# Side-chain substitutions in a minibinder against a Roseburia HPt domain

The site on this HPt domain-containing protein from Roseburia poses a mixed chemical problem. Its helices expose phenylalanines and small residues among lysines, arginines and histidines, so a binder must fit a partly greasy surface while accommodating the charged and polar groups around it.

Target sequence: MNKEKLKAYGVDYENAVKRFAGNEALYERFLKKLTEDNHLAIGEQAMKEERYEDVLEAVHALKGVAGTLGMTELFQAASVVVASIRKNEISHLQEQMAKVHTEFEKACEAVS

Starting binder, 76 residues: QNDDEMTVSDVHADLDYLLEGGKKAAKKGNKKELLEYFIVLEILGKYALKKSKKERELIQKYMKKNRKIFLKLINQ

A model of the two together, with the target as the first chain:
């Protein structure tokens, strides 16, 4: 796994690896698991069915993944969705979810 | 940016992610992967040291609950 590529994609490698006790191999094994994460797909399906509490649950889980792995931009995008739904402000949700999708794809590319 | 300032809710989300991953690994019979999730759970417990007393107690209570579930999965 290329540490410089990860940093170029905005992954906060040096801070996040501390959550893995500085064990880069362990951290990188968890980074690679991101491509198998299905929380975004679950949230997107819930949005299509207008099940906004399920969108909240899925994206909040994805926020936790991003926070653990140091994926700052994905974390921020997911945080916006979580905050909006908690305020019952869903008028921009489709655009906000599209941003989460873009950041998830970038994060998956960063770890590939 | 702000990863050192994770909230109690953010830490709970991290712990839920780890538990979900551990359960999936156990279902597949992959004990090596299950133990990796458990190791990361134990490391994340150290974030409690950076929090106020109230926040530490909330995280530690959740940690104890998750730890019991992991140990049950490991010992199956």
């Amino acid at each position: 796994m290329n540490k410089e590529k990860l940093k170029a994609y905005g992954v906060d490698y040096e801070n996040a690896v501390k959550r893995f006790a500085g064990n880069e191999a362990l951290y990188e094994r968890f980074l690679k698991k991101l491509t198998e994460d299905n929380h975004l797909a679950i949230g997107e399906q819930a949005m299509k069915e207008e099940r906004y509490e399920d969108v909240l649950e899925a994206v909040h889980a994805l926020k936790g993944v991003a926070g653990t792995l140091g994926m700052t931009e994905l974390f921020q995008a997911a945080s916006v969705v979580v905050a909006s739904i908690r305020k019952n402000e869903i008028s921009h949700l489709q655009e906000q979810m599209a941003k989460v999708h873009t950041e998830f794809e970038k994060a998956c590319e960063a770890v590939s | 940016q702000n990863d050192d300032e994770m909230t109690v809710s953010d830490v709970h989300a991290d712990l839920d992610y780890l538990l979900e991953g551990g359960k999936k690994a156990a279902k597949k019979g992959n004990k090596k992967e299950l133990l990796e999730y458990f190791i990361v759970l134990e490391i994340l417990g150290k974030y409690a040291l950076k929090k106020s007393k109230k926040e530490r107690e909330l995280i530690q209570k959740y940690m104890k609950k998750n730890r019991k579930i992991f140990l049950k999965l490991i010992n199956q």

All structures and changes in binding described here come from computation, and none was measured.

The starting binder meets the target with two helices. On the first, Ser9, Asp14 and Glu20 form hydrogen bonds, Asp10 pairs with target Lys63, and Tyr17 lies against target Phe30, Val65 and Thr68. On the second, Glu33 and Glu36 form salt bridges, while Tyr37, Val40 and Ile43 cover the area around target Phe20 and Phe30.

Design 1. Glu36→Leu, in the binder's second helix, is expected to hurt binding badly. The glutamate lies against target Leu26 and Phe30 and forms a salt bridge with target Arg29. Leucine could suit the two hydrophobic neighbours but cannot pair with arginine, and the model finds no reliable placement for this binder. The lost charge is a plausible cause.

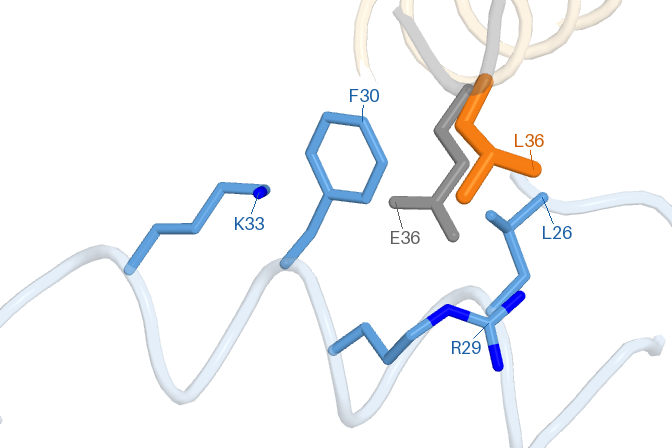
Glu36→Leu laid onto the earlier pose, with the old side chain gray, the new one orange, and target Leu26, Arg29, Phe30 and Lys33 blue. The close-ups each come from a single predicted structure, whose polar contacts are dashed; the text follows the consensus of the predictions, so the two can differ.

Design 2. Glu36→Gln also comes out far behind the starting binder in the prediction. Glutamine keeps roughly the size and shape of glutamate and can still form hydrogen bonds, yet no convincing complex emerges. Together with the leucine result, this suggests that the position needs a negative charge facing target Arg29.

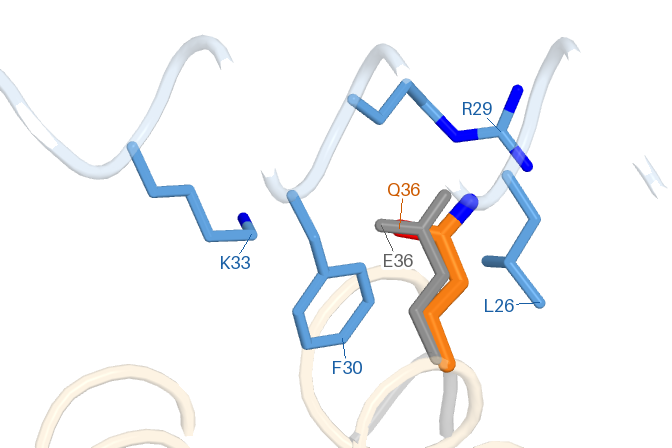
Glu36→Gln laid onto the earlier pose, beside target Leu26, Arg29, Phe30 and Lys33.

Design 3. With Glu5→Gly, in the loop before the first helix, predicted affinity increases greatly, and this becomes the best design so far. The glutamate has no stable partner, and glycine only grazes target Phe75. The binder shifts, however: its Met6 settles against target Gly64, Gly67 and Phe75, while its Ile43 leaves target Arg19 and Ala21. Removing a charged side chain may let the neighbouring methionine reach a surface that the target's glycines leave open.

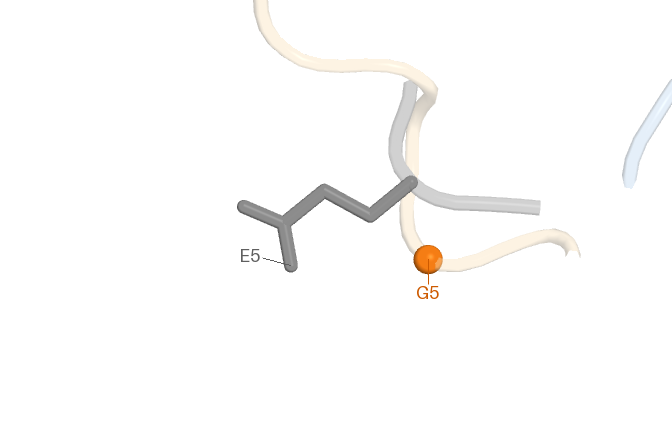
Glu5→Gly, with the old binder laid onto the new pose and no target residue near enough to draw.

Design 4. Ile43→Asn, made on the Gly5 binder, is less likely to bind, by the model. Isoleucine rests on target Phe20, whereas asparagine lies against target Arg19 and Ala21. The pose moves, adding first-helix contacts that include a hydrogen bond from binder Asp16 to target His60, but binder Met6 loses its packing. The new contacts apparently do not repay the hydrophobic ones given up.

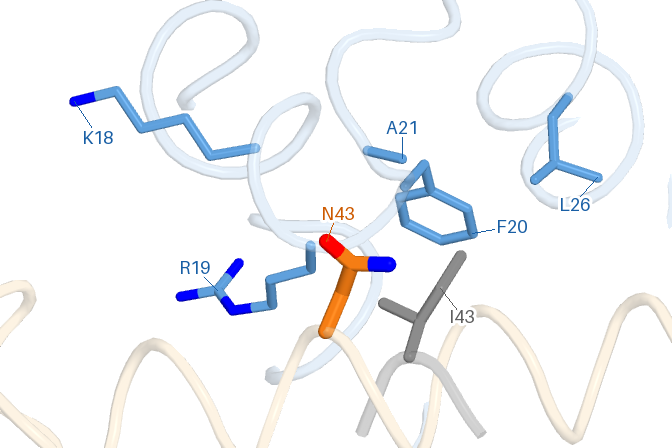
Ile43→Asn among target Lys18, Arg19, Phe20, Ala21 and Leu26.

Design 5. Glu20→Gln, in the first helix, decreases predicted affinity. Both side chains form a hydrogen bond with target His39, so the local interaction survives the loss of charge. Elsewhere, binder Leu44 loses touch with target Thr68, but the contacts offer no clear explanation for the decline.

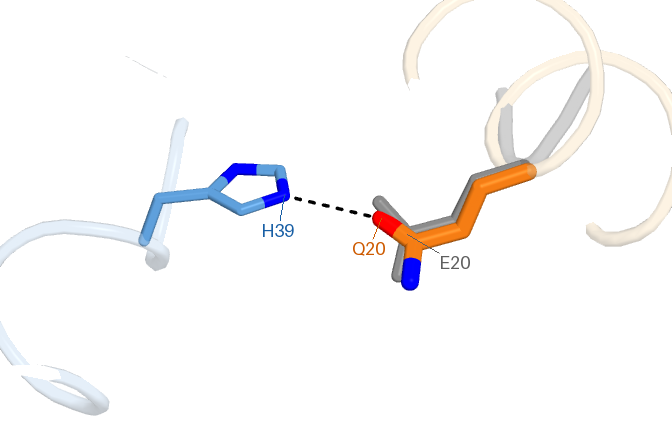
Glu20→Gln next to target His39.

Design 6. Glu33→Gln, in the second helix, falls far behind the best design so far in the prediction. Glutamate forms a salt bridge with target Lys33, and with the neutral amide the binder can no longer be placed with confidence. As at binder position 36, a substitution that preserves shape but removes charge is costly, which points to the ion pair itself.

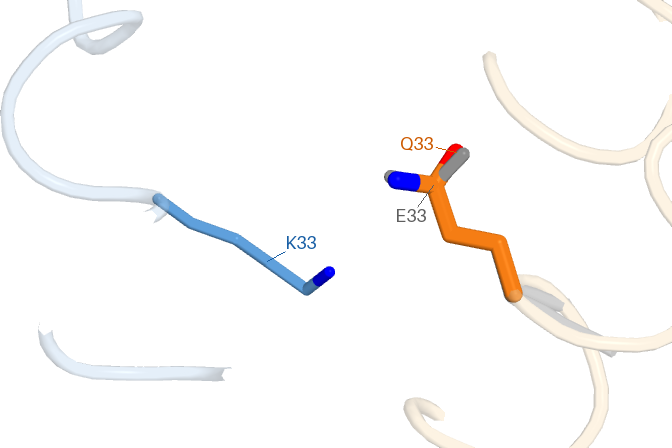
Glu33→Gln next to target Lys33.

Design 7. Gly5→Leu and Val40→Tyr together leave predicted affinity about level, and neither is kept. Leucine rests on target Phe75, which glycine only brushes. Tyrosine retains valine's contacts with target Phe20 and Phe30 and exchanges target Leu26 for Thr68, while binder Ile43 regains target Arg19. There seems to be room for larger side chains, although a gain at one position could be hiding a loss at the other.

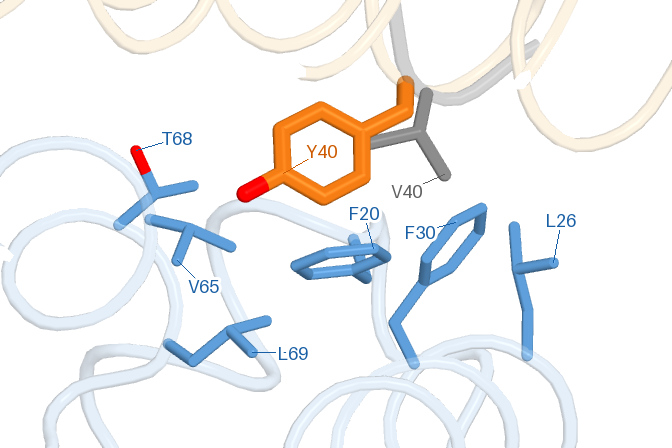
Val40→Tyr among target Phe20, Leu26, Phe30, Val65, Thr68 and Leu69.

Design 8. Tyr37→Gln is expected to hurt. The tyrosine, in the second helix, lies against both Phe30 and Lys33 of the target. Glutamine reaches only Phe30, and binder Glu36 also comes away from target Leu26. A broad ring is probably better than a narrow, flexible amide at covering a phenylalanine and the hydrocarbon part of a lysine together.

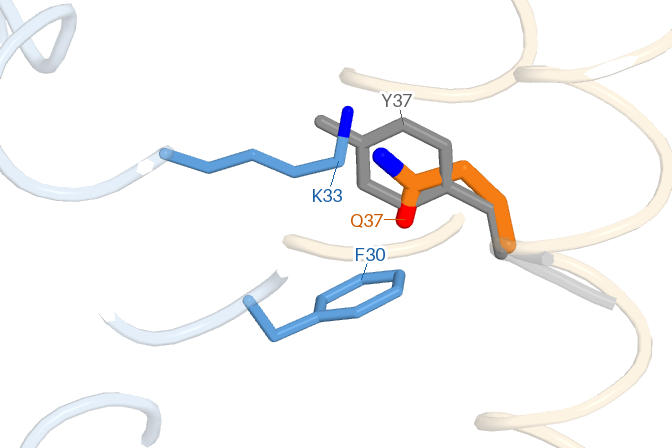
Tyr37→Gln beside target Phe30 and Lys33.

Design 9. Asp14→Phe, in the first helix, comes out far ahead in the prediction and joins Gly5 in the best design so far. Aspartate touches target Gly64 and forms a hydrogen bond with target Thr68. Phenylalanine gives up that bond and spreads over target Gly64, Val65 and Thr68. Binder Tyr17 and Leu18 now meet target Phe30, and binder Ile43 reaches target Ala21, although binder Leu44 leaves target Thr68. Burying a carboxylate means stripping away tightly held water, a cost that a hydrogen bond may not recover. An aromatic ring is likely a better match for this uncharged patch.

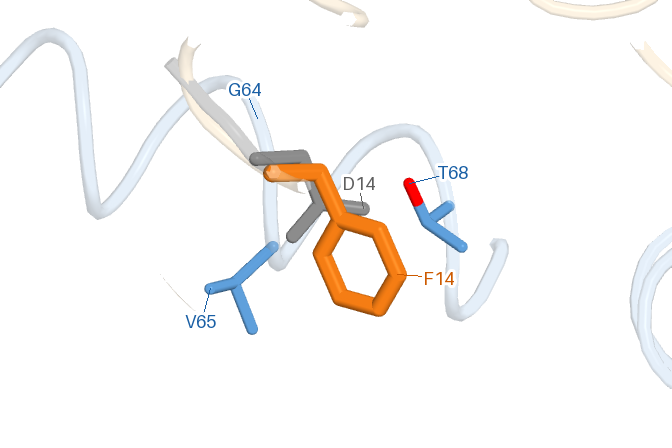
Asp14→Phe against target Gly64, Val65 and Thr68.

Design 10. Combining Asp10→Pro with Leu18→Lys makes the design much less likely to bind, by the model. Binder Asp10 forms a hydrogen bond with target His60 and a salt bridge with target Lys63, and binder Leu18 sits on target Phe30. After the substitutions there is no dependable bound arrangement. Proline removes the acid and can distort a helix, while lysine brings a charge to a hydrophobic contact. Either or both could be responsible.

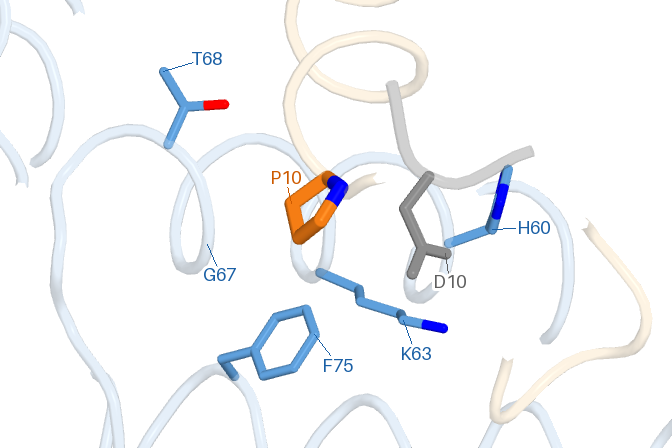
Asp10→Pro among target His60, Lys63, Gly67, Thr68 and Phe75.

Design 11. Leu44→Gln with Lys51→Arg is expected to help, and both are carried forward. Leucine, in the second helix, scarcely reaches target Arg19, whereas glutamine forms a hydrogen bond with that residue's backbone. Binder position 51 lies in a loop and has no lasting target contact with either side chain. Binder Asp4 also gains packing against target Arg19, as does binder Tyr47 against target Lys18. The new hydrogen bond is an appealing explanation, but neither substitution is tested alone, so the credit belongs to the pair.

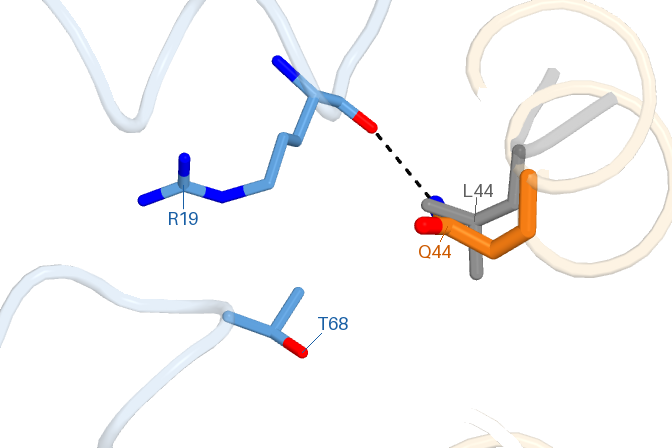
Leu44→Gln near target Arg19 and Thr68.

Design 12. Asp3→Glu and Ile43→Leu make little difference to the prediction and are not retained. In the binder's opening loop, aspartate skims target Asn15 and glutamate finds no regular partner. Leucine covers target Phe20 and Ala21 just as isoleucine does, though binder Tyr17 slips off target Phe30. Set beside the asparagine in design 4, this suggests that hydrophobic character matters more than exact branching at position 43.

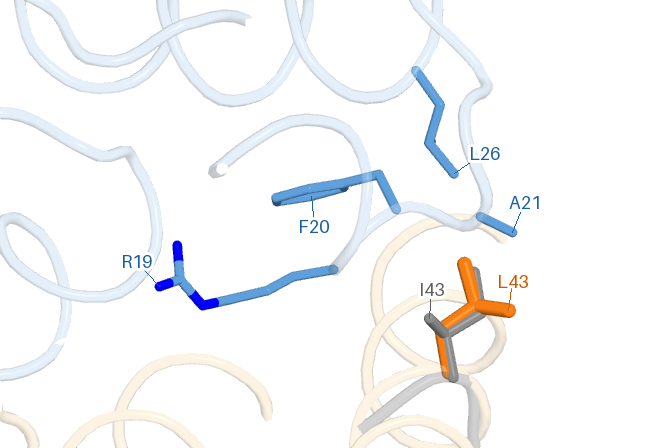
Ile43→Leu among target Arg19, Phe20, Ala21 and Leu26.

Design 13. After Tyr47→Met, in the second helix, predicted affinity is essentially unchanged, so tyrosine stays. Both side chains lie along target Lys18 and Arg19. These basic residues have hydrocarbon stems that a flexible methionine can plausibly cover as well as a ring can.

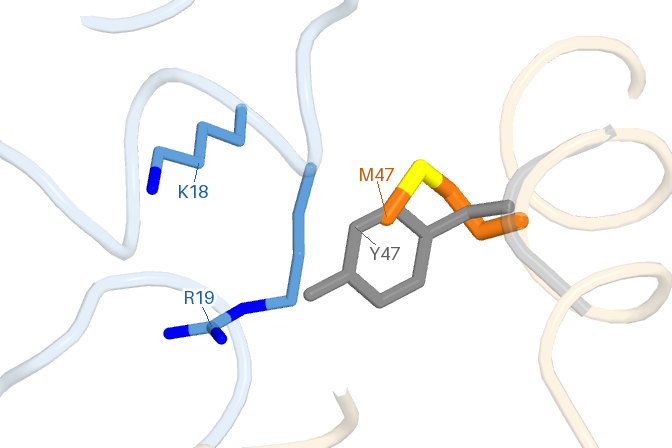
Tyr47→Met beside target Lys18 and Arg19.

Design 14. Gly5→Leu, this time alone, roughly ties with the best design so far in the prediction, and glycine remains. Either residue makes only glancing contact with target Phe75. Binder Ser9 gains a hydrogen bond to target His60, while binder Asp4 loses its packing and salt bridge with target Arg19. Since leucine serves about as well, the gain in design 3 probably owes more to removing glutamate than to glycine's small size or flexibility.

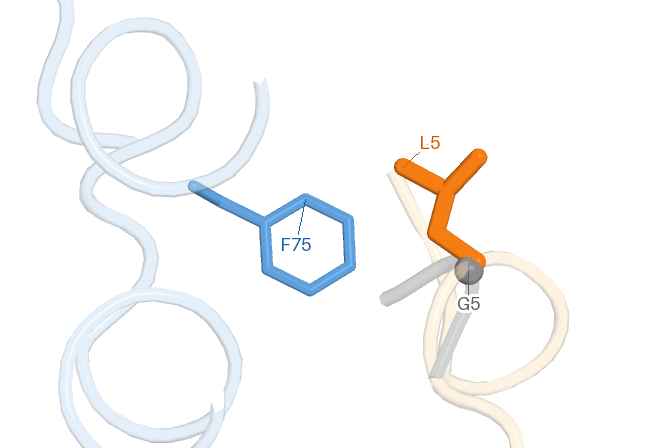
Gly5→Leu near target Phe75.

Design 15. Phe14→Asp restores the starting residue, and predicted affinity decreases sharply. Aspartate still touches target Gly64 and Thr68 and recovers the hydrogen bond to the threonine, but it misses target Val65. Binder Tyr17 and Leu18 also part from target Phe30. This mirrors design 9 and supports the idea that the ring both covers its own patch and helps seat its neighbours.

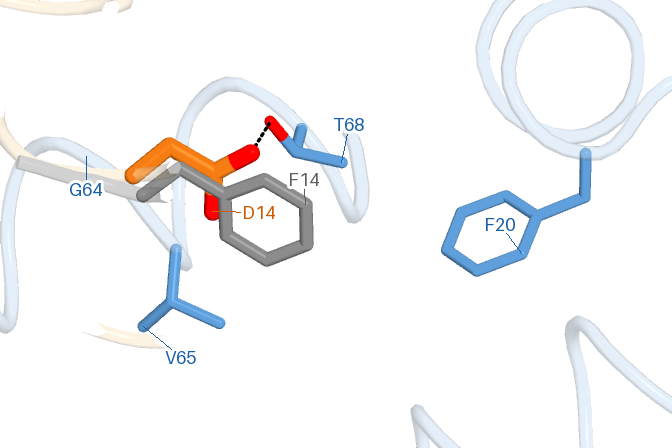
Phe14→Asp among target Phe20, Gly64, Val65 and Thr68.

Design 16. Glu20→Arg is expected neither to help nor to hurt, and is not adopted. Arginine keeps a hydrogen bond with target His39, while binder Tyr17 loses its contact with that histidine. Histidine can donate or accept hydrogen bonds, which may explain why it accommodates either charge. Loss of negative charge therefore looks like a poor explanation for design 5.

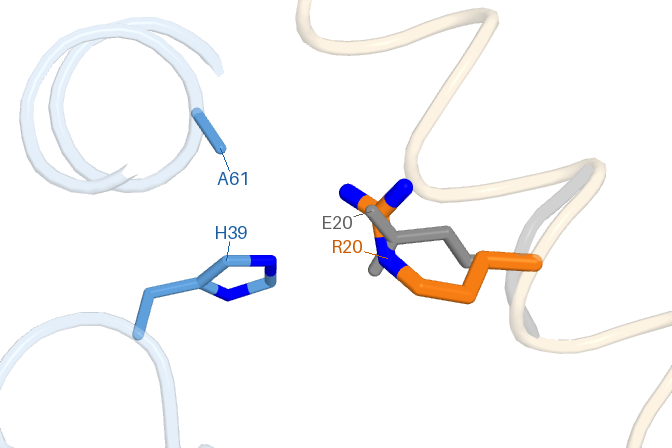
Glu20→Arg beside target His39 and Ala61.

Design 17. With Glu20→Leu, the design is about as likely to bind as before, by the model, and glutamate stays. Leucine cannot form the side-chain hydrogen bond and hardly meets target His39, and binder Tyr17 loses contact with target Phe30. The bond to His39 thus seems to contribute little in this binder. The setback with glutamine, which comes on an earlier sequence, remains unexplained.

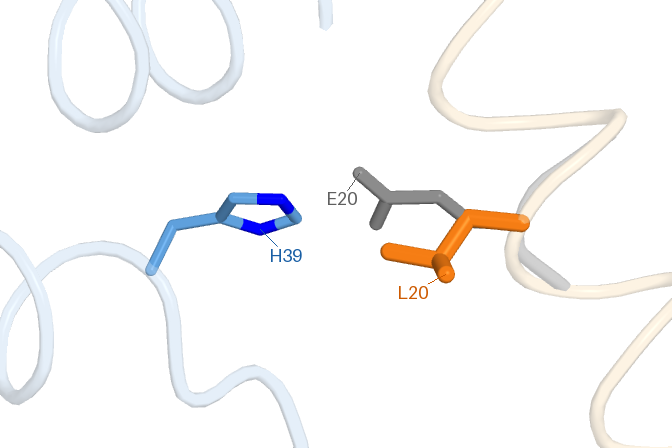
Glu20→Leu next to target His39.

Design 18. Phe14→Asp together with Val40→Ala comes out far behind in the prediction. Aspartate again trades contact with target Val65 for a hydrogen bond to target Thr68. Valine spans target Phe20, Leu26 and Phe30, of which the shorter alanine reaches only Phe30. Binder Tyr17 leaves target Phe30 and forms a hydrogen bond with target Asp37, and binder Glu36 gains a salt bridge to target Lys33. These polar additions apparently cannot replace the lost packing. Because Phe14→Asp alone causes a large predicted loss, the cost of the alanine is uncertain.

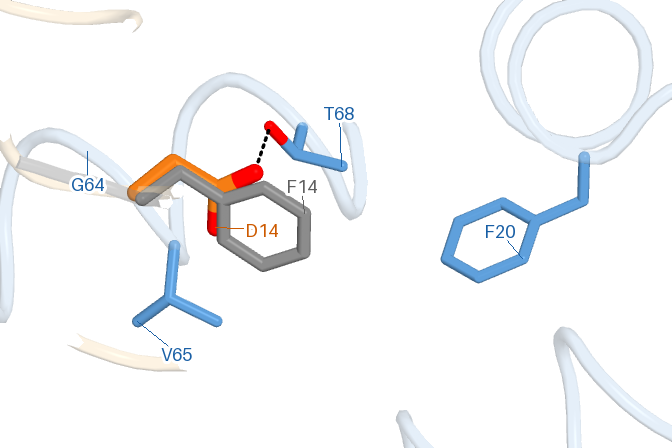
Phe14→Asp with target Phe20, Gly64, Val65 and Thr68 around it.

The best design overall is design 11, which carries Glu5→Gly, Asp14→Phe, Leu44→Gln and Lys51→Arg. It is far ahead of the starting binder in the prediction, and its interface is modelled with confidence.

Final sequence: QNDDGMTVSDVHAFLDYLLEGGKKAAKKGNKKELLEYFIVLEIQGKYALKRSKKERELIQKYMKKNRKIFLKLINQ

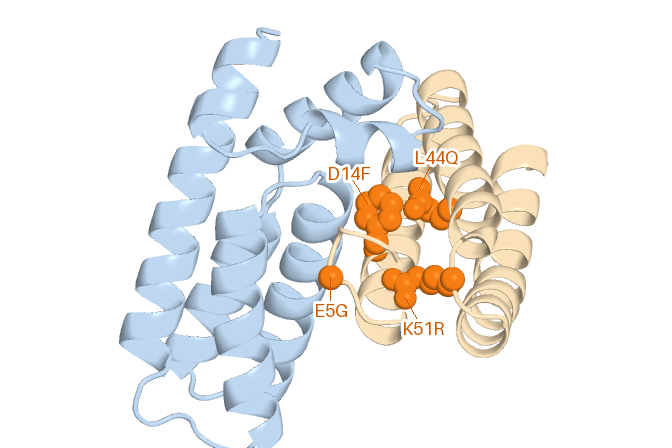
The whole final complex, with the target pale blue, the binder pale orange, and the side chains that differ from the start as orange spheres.

Against this target, the predictions favor a hydrophobic centre flanked by well-placed acids. At binder position 14 they strongly prefer phenylalanine to aspartate over target Gly64, Val65 and Thr68. Binder Tyr17, Leu18, Tyr37 and Val40 gather around target Phe30, with the aromatic ring preferred to glutamine at position 37. Binder position 43 is best served by a hydrophobic side chain, such as isoleucine or leucine, against target Phe20 and Ala21. Beside this centre, the model favors glutamates at binder positions 33 and 36, paired with target Lys33 and Arg29.

The predictions also favor an uncharged residue at binder position 5, which appears to let Met6 lie on target Gly64, Gly67 and Phe75. Binder Gln44 with Arg51 is favored, as is keeping Asp10 and Leu18, though in each case the evidence concerns the pair. There is more freedom at binder position 47, which accepts methionine, and at position 20, which accepts arginine or leucine despite the poorer result with glutamine. The substitutions to avoid, by the model, are those that neutralize Glu33 or Glu36, return an acid to position 5 or 14, or replace the packing side chains at positions 37 and 43 with polar amides.